# Reshaping a minibinder against a DUF2118 protein

The surface covered by this binder, on a DUF2118 domain-containing protein from Thermoprotei, consists mostly of strands and loops, with aromatic and aliphatic side chains lying among charged ones. A script made changes to the 71-residue minibinder, building each mutant from the best design so far, the incumbent. All structures were generated by a model, and all effects on binding were predicted from them rather than measured.

Target sequence: MVLRMSETNPYNYPQIYVEEDKDKIDPGSKVIFEKNDRTFCLVKYDREEVFKGNVVKRLFASKPYETAYEEIVDLEKAEITKSFIVYAPKRKTYILVEKGSNVQLLDIVGLKIFLAIEEGDRVKEGDIIGYQVTGKFEVRNIISNGEGVVAYIGTVFEEIQHYIVVLVGEENVREINVTEC

Starting binder: EDEFEEINREIKEQLLKLFKNVNKMSGEDRIKIIKIIMKLLDEFGPGGRGHNYAVYREIVKEIKEVIEILI

Folding the sequences together gives this model.
């Protein structure tokens, strides 16, 4: 039980908020809204309260983290299709990535994977970004074929472990301050 | 509050050290370490990204003793 309380601390885990229409956001869910002065507020969504006295530029709705790649990235074009904000628990920062950003995708597949990178980490081509254990008890390095900032790590649910790492050029990464309002 | 998160981070640091050193070993020592790595990964879940639900200080002690042998 005590371990489960530590497990439920949301700031120990990555979080993602995806730009969404005000009419498609469930009441009571977590959202980040952007004000006209480019400040960001994290609240439980109450449409009447959010728009009361605020000029709301954009809304970012909380989404399940692991599968959010289905909404935010065109895997074929390697392009961001919706603006999103990721909370990086290691760095305790929020990262904003805009729609239309070109990205590099790392596709990591294996039986037993350890990812040595986390959201917010900077990666260069050739870096060791993780390790895998093969079915023959061999440990192999996982080497990055791309470079950039790790903006998001998605999970493809399969019989074996499969991760999609989204690398964004530093010029397309914006660290933002998010206030609980 | 953060005690469990500190323990989890320490175990993950030790796991990283095991991964970095296992290829320098051969024979029974290498196999022993790979089995420890696999056990730790099962505790942390897929990708080693989870938070260990059964983190024990004894596990940390055992890992450190193994690493000291490896150097």
């Amino acid at each position: 039980m005590v371990l489960r309380m530590s497990e439920t601390n949301p700031y120990n885990y990555p979080q993602i908020y995806v730009e969404e229409d005000k009419d498609k956001i469930d009441p009571g869910s977590k959202v980040i809204f952007e004000k006209n002065d480019r400040t960001f507020c994290l609240v439980k969504y109450d449409r009447e309260e959010v728009f009361k006295g605020n000029v709301v530029k954009r809304l970012f709705a909380s989404k399940p983290y692991e599968t959010a790649y289905e909404e935010i990235v065109d895997l074929e074009k390697a392009e961001i299709t919706k603006s999103f904000i990721v909370y990086a628990p290691k760095r305790k920062t929020y990262i904003l990535v805009e729609k239309g950003s070109n990205v590099q995708l790392l596709d990591i597949v294996g039986l037993k994977i350890f990812l040595a990178i986390e959201e917010g980490d900077r990666v260069k081509e050739g870096d060791i970004i993780g390790y895998q254990v093969t079915g023959k008890f061999e440990v192999r390095n996982i080497i990055s074929n791309g470079e950039g900032v790790v903006a998001y790590i998605g999970t493809v649910f399969e019989e074996i472990q499969h991760y999609i790492v989204v690398l964004v050029g530093e010029e397309n990464v914006r660290e933002i301050n998010v206030t609980e309002c | 509050e953060d005690e469990f998160e500190e323990i989890n981070r320490e175990i993950k640091e030790q796991l990283l050290k095991l991964f970095k050193n296992v290829n320098k070993m051969s024979g029974e020592d290498r196999i022993k370490i790979i089995k420890i790595i696999m056990k730790l990964l099962d505790e942390f879940g897929p990708g080693g990204r989870g938070h260990n639900y059964a983190v024990y200080r004894e596990i940390v002690k055992e890992i450190k003793e193994v690493i000291e042998i490896l150097i």

## F4E and Y53L

With F4E and Y53L, the binder's predicted hold on the target loosened greatly. F4, in helix 1, had rested against target S6, while Y53, in helix 3, had no lasting partner. The mutant could not be placed reliably, leaving the cause unclear.

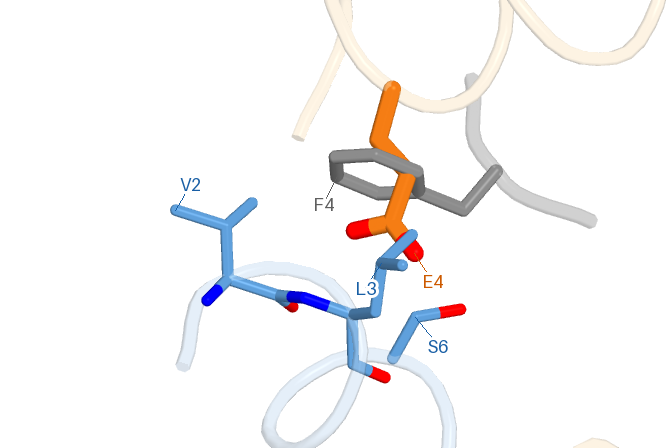
F4E laid onto the earlier pose near target V2, L3 and S6, with the old side chain gray, the new one orange and target residues blue. Dashes in these pictures mark polar contacts in a single prediction; some don't hold up in repeat predictions, and the text doesn't count them.

## L41E and G47Y

With L41E and G47Y in place, predicted binding fell steeply, and no dependable pose emerged. L41, in helix 2, had packed against target K112 and F114, while the binder's loop residue G47 hydrogen-bonded to the backbone of target I113 and L115. Burying a charge or crowding that close backbone pairing could each have been costly.

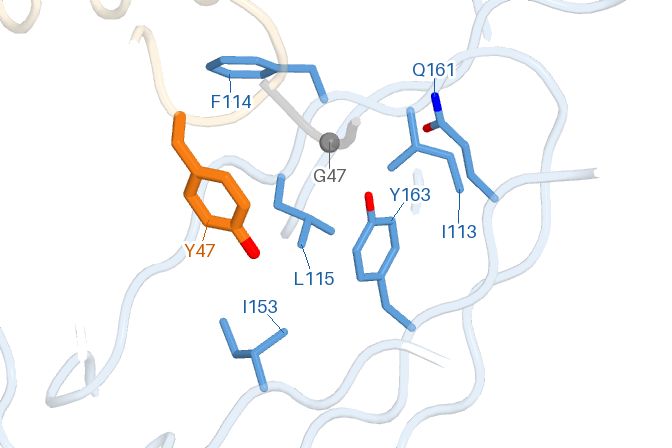
G47Y laid onto the earlier pose among target I113, F114, L115 and Y163.

## E1S and I34T

The modelled interaction of the E1S and I34T mutant gained strength over the incumbent, and both changes were carried forward. The binder's first residue gave up only a glancing contact with target N9. In helix 2, the smaller threonine kept target F137 but lost V139. The benefit may have arisen elsewhere: binder R9 gained packing with target K90 and a salt bridge to E118, and binder N23 hydrogen-bonded to the backbone of target V139.

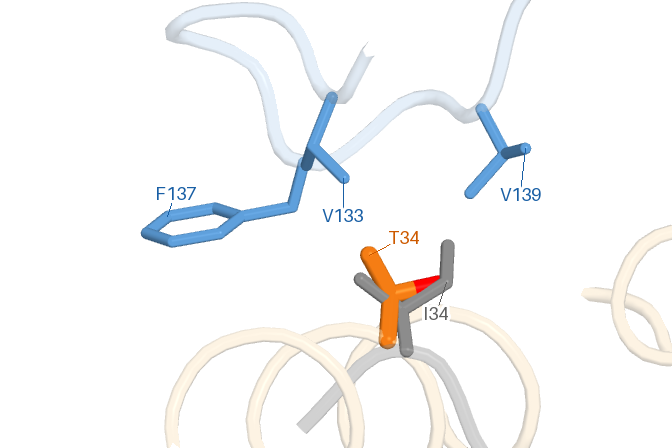
I34T beside target V133, F137 and V139.

## D42E and R49D

D42E with R49D was predicted to be strongly unfavorable. Lengthening the helix 2 acid cost its salt bridge to target K112. Reversing the loop's charge removed a salt bridge to target E119 and packing against I153, and the binder shifted. An aspartate would plausibly be repelled where arginine had been attracted.

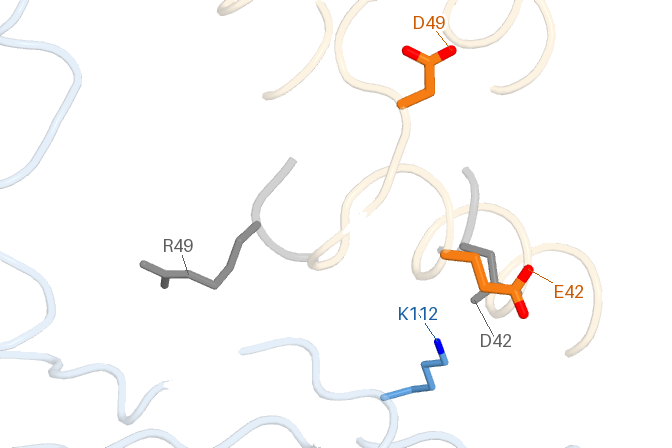
R49D and D42E near target K112, with the old binder laid onto the new pose.

## D2Y and F19I

With D2Y and F19I, the computed hold loosened. Near the binder's tip, tyrosine lost the aspartate's hydrogen bonds to target N9 and N12. In helix 1, F19 had spanned target F114, Y131, V133 and V139, whereas the shorter isoleucine reached only the aromatic residues.

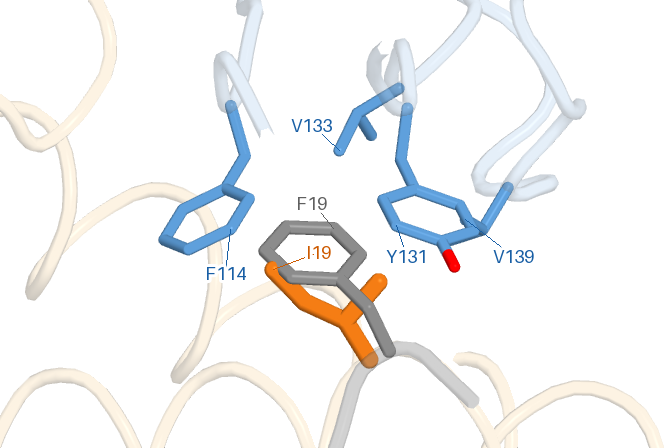
F19I against target F114, Y131, V133 and V139.

## R9K, L41Y and G48L

With R9K, L41Y and G48L in place, expected binding fell sharply, and the pose became uncertain. Binder R9 had paired with target E118, binder L41 had leaned on target F114, and the loop's G48 had grazed target I113 and F114. The larger side chains may not have fitted so near the strand.

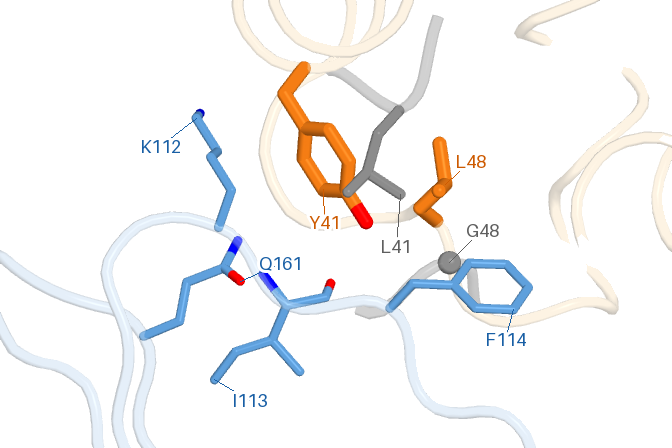
L41Y and G48L laid onto the earlier pose near target K112, I113, F114 and Q161.

## F19M and P46N

The F19M and P46N mutant lost predicted strength against the incumbent. Like isoleucine, methionine kept target F114 and Y131 but missed V133 and V139, suggesting that a broad ring suited this patch better than a flexible chain. The binder's loop position 46 only brushed the target before and after.

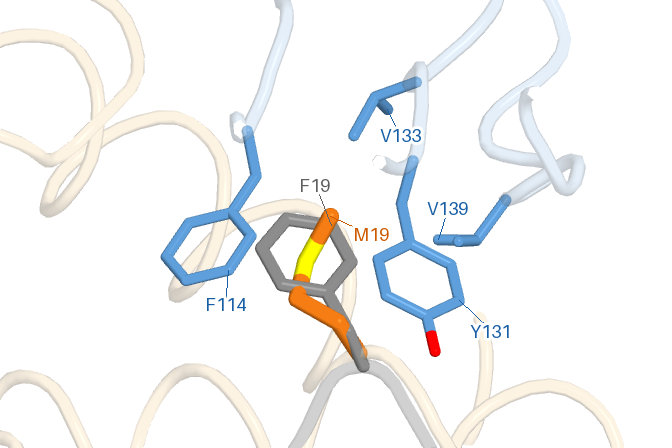
F19M against target F114, Y131, V133 and V139.

## V22I, I31V and R49Y

Together, V22I, I31V and R49Y were computed to be highly unfavorable. Binder I22 still met target V139, but trimming I31 in helix 2 lost target F137. Uncharged tyrosine replaced neither the arginine's salt bridge to target E119 nor its packing against I153, and the pose moved.

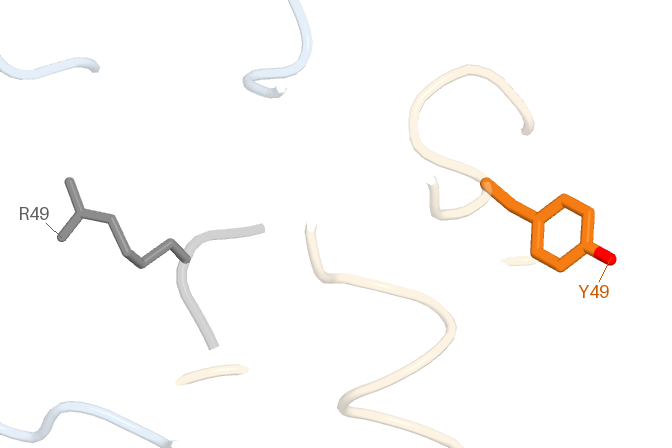
R49Y, with the old binder laid onto the new pose and no target residue close enough to draw.

## F4K and L15V

With F4K and L15V, both in helix 1, the modelled hold loosened considerably. Lysine lost the phenylalanine's contact with target E7, while valine still touched target F114, perhaps covering less of its ring. The salt bridge from binder K12 to target E118 also disappeared.

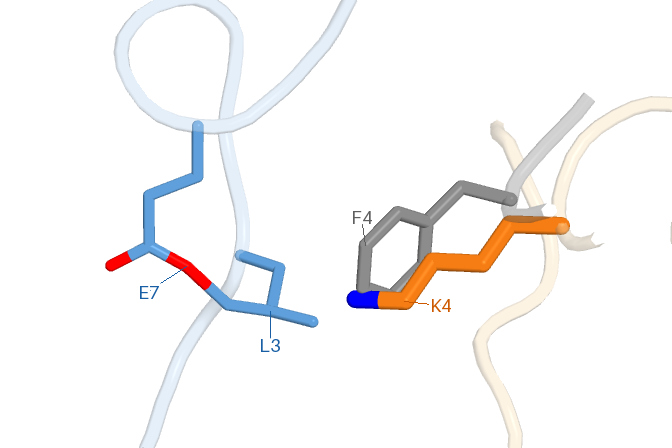
F4K near target L3 and E7.

## R30V, T34N and N52S

With R30V, T34N and N52S in place, predicted binding plunged, leaving no trustworthy pose. In the binder, R30 had merely skimmed target E138 and V139, N52 had no steady partner, and T34 had rested on target F137. The more polar asparagine may have suited that ring poorly, though it was not tested alone.

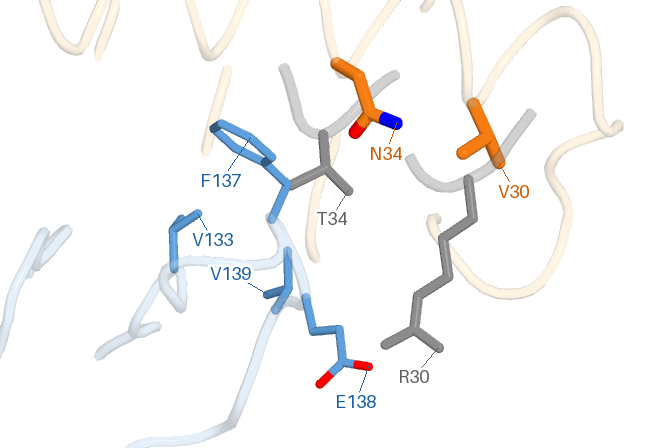
T34N and R30V near target V133, F137, E138 and V139.

## F19D, L41F and R49A

The F19D, L41F and R49A mutant lost a great deal of computed strength against the incumbent and had no convincing placement. Aspartate brought charge to a position that had faced the target's hydrophobic patch, phenylalanine added bulk where leucine had met target F114, and alanine could not pair with target E119. Any of these could have contributed.

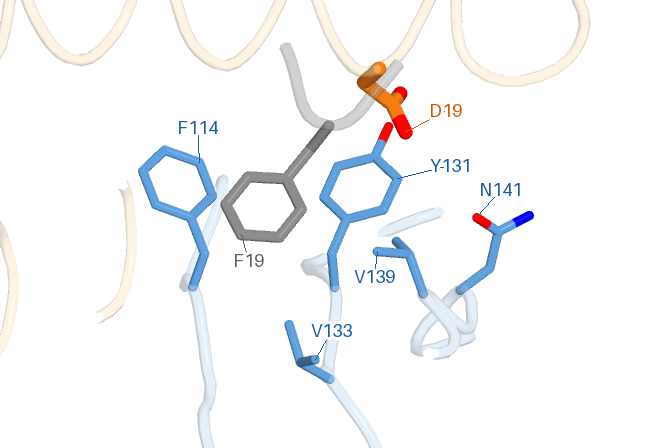
F19D laid onto the earlier pose among target F114, Y131, V133 and V139.

## E5R and D42E

E5R with D42E was unfavorable in the prediction. In helix 1, arginine traded packing against target N12 for a hydrogen bond, but put its positive charge near target K92. Binder E42 again failed to bridge to target K112, suggesting that the acid's length mattered as well as its charge.

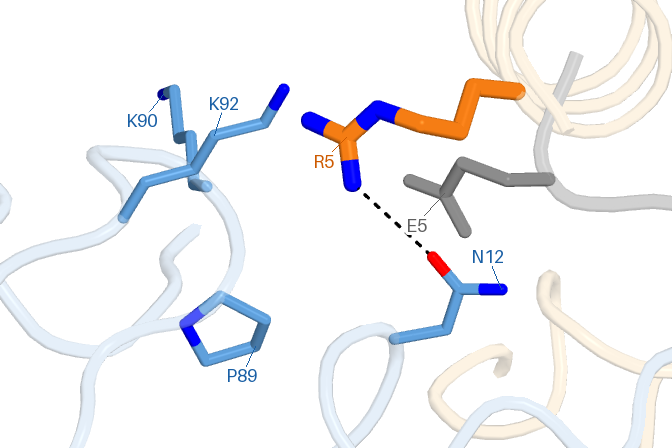
E5R beside target N12, P89, K90 and K92.

## F19I and K35F

With F19I and K35F, the expected hold loosened drastically. Isoleucine again fell short of target V133 and V139. In helix 2, K35 had lain against target F137, probably through its hydrocarbon stem, and the replacement ring found no stable contact.

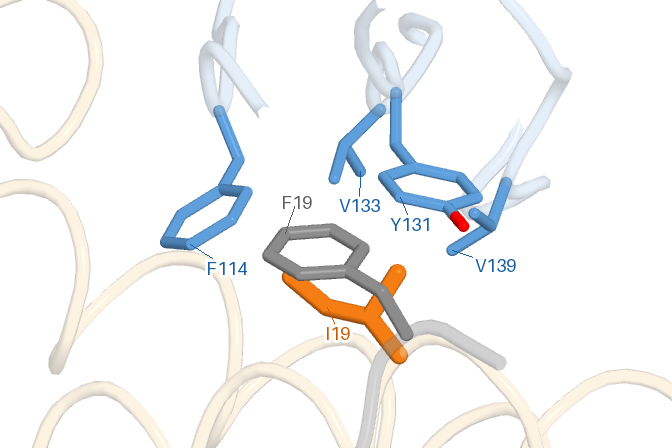
F19I among target F114, Y131, V133 and V139.

## K12E and R30M

With K12E and R30M in place, modelled binding fell a long way. The charge reversal in helix 1 broke the salt bridge to target E118, the pose shifted, and binder R9 lost that acid too. Binder position 30 remained marginal, so repulsion from target E118 seemed the likelier explanation.

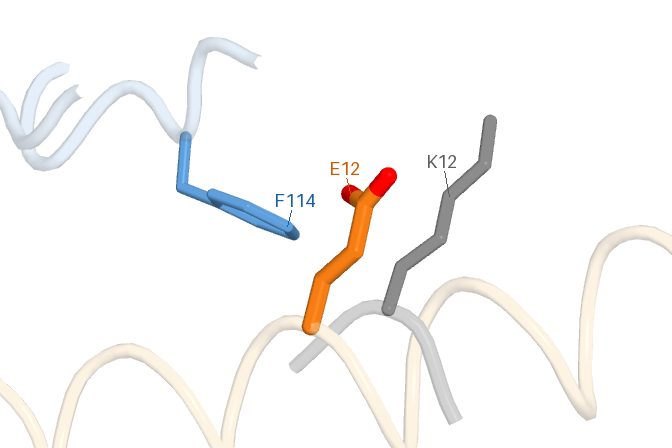
K12E near target F114, with the old binder laid onto the new pose.

## F4E, E5F and L15F

The F4E, E5F and L15F mutant gained predicted strength over the incumbent and replaced it. Binder E5 had packed only against target N12, but F5 also reached P89 and K92. Binder F15 kept target F114, now ring against ring, while binder E4 lost target E7 and grazed T8 and N12. The new rings may have supplied the gain, but no mutant isolated them.

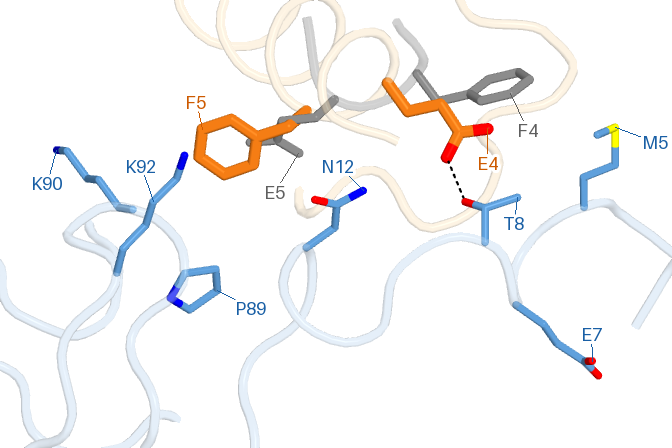
E5F and F4E near target E7, T8, N12, P89 and K92.

## N23L and M38G

N23L with M38G was predicted to be favorable, and both were kept. Leucine, in helix 1, exchanged a hydrogen bond to the backbone of target V139 for packing against Y131 and V139, extending the hydrophobic contact. Glycine surrendered the methionine's packing against target K112, V133 and F137. Removing that bulk may have let helix 2 settle, since binder T34 regained target V139 and binder D42 added packing against target K112.

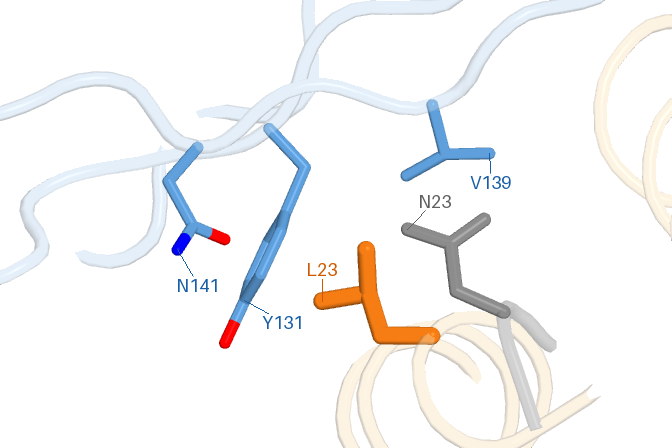
N23L beside target Y131, V139 and N141.

## G48Y and G50A

With G48Y and G50A, the computed hold loosened severely. Binder G47 and G48 had both hydrogen-bonded to the backbone of target I113, and those bonds vanished. Tyrosine only brushed target Y65, E119 and I153, and alanine's new backbone bond to target Y13 did not compensate. The loop probably relied on glycine's small size and flexibility.

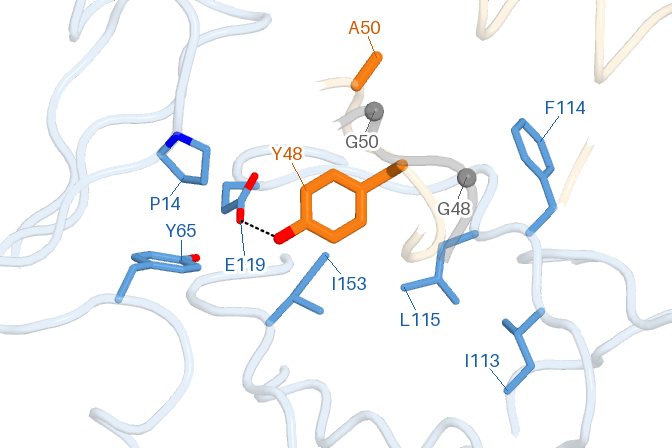
G48Y and G50A near target Y65, I113, F114, L115, E119 and I153.

## The resulting design

The best design carried E1S, F4E, E5F, L15F, N23L, I34T and M38G. It was predicted to bind far better than the starting binder, with a confidently modelled interface.

Final binder: SDEEFEINREIKEQFLKLFKNVLKMSGEDRIKITKIIGKLLDEFGPGGRGHNYAVYREIVKEIKEVIEILI

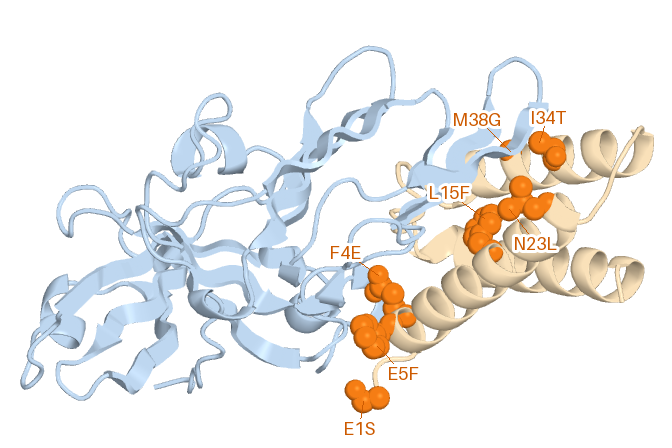
The whole final complex, with the target pale blue, the binder pale orange and side chains that differ from the start as orange spheres.

## What this target wants

The predictions favored broad hydrophobic coverage of target F114, Y131, V133 and V139. Binder F19 spanned that patch, supported by F15, L16, V22, L23 and L41. Binder T34 and K35 covered target F137, and a ring at binder position 5 met target N12 and P89.

Around this core, they favored complementary charges: binder R9 and K12 for target E118, binder R49 for target E119, and the short acid of binder D42 for target K112. Glycines at binder positions 47 and 48 paired the loop with the target's strand backbone.

Because changes always came in groups, the warnings are inferences. The predictions went against designs that removed the ring at binder position 19, put charge into the hydrophobic core, disrupted the salt bridges or gave the loop glycines bulky side chains.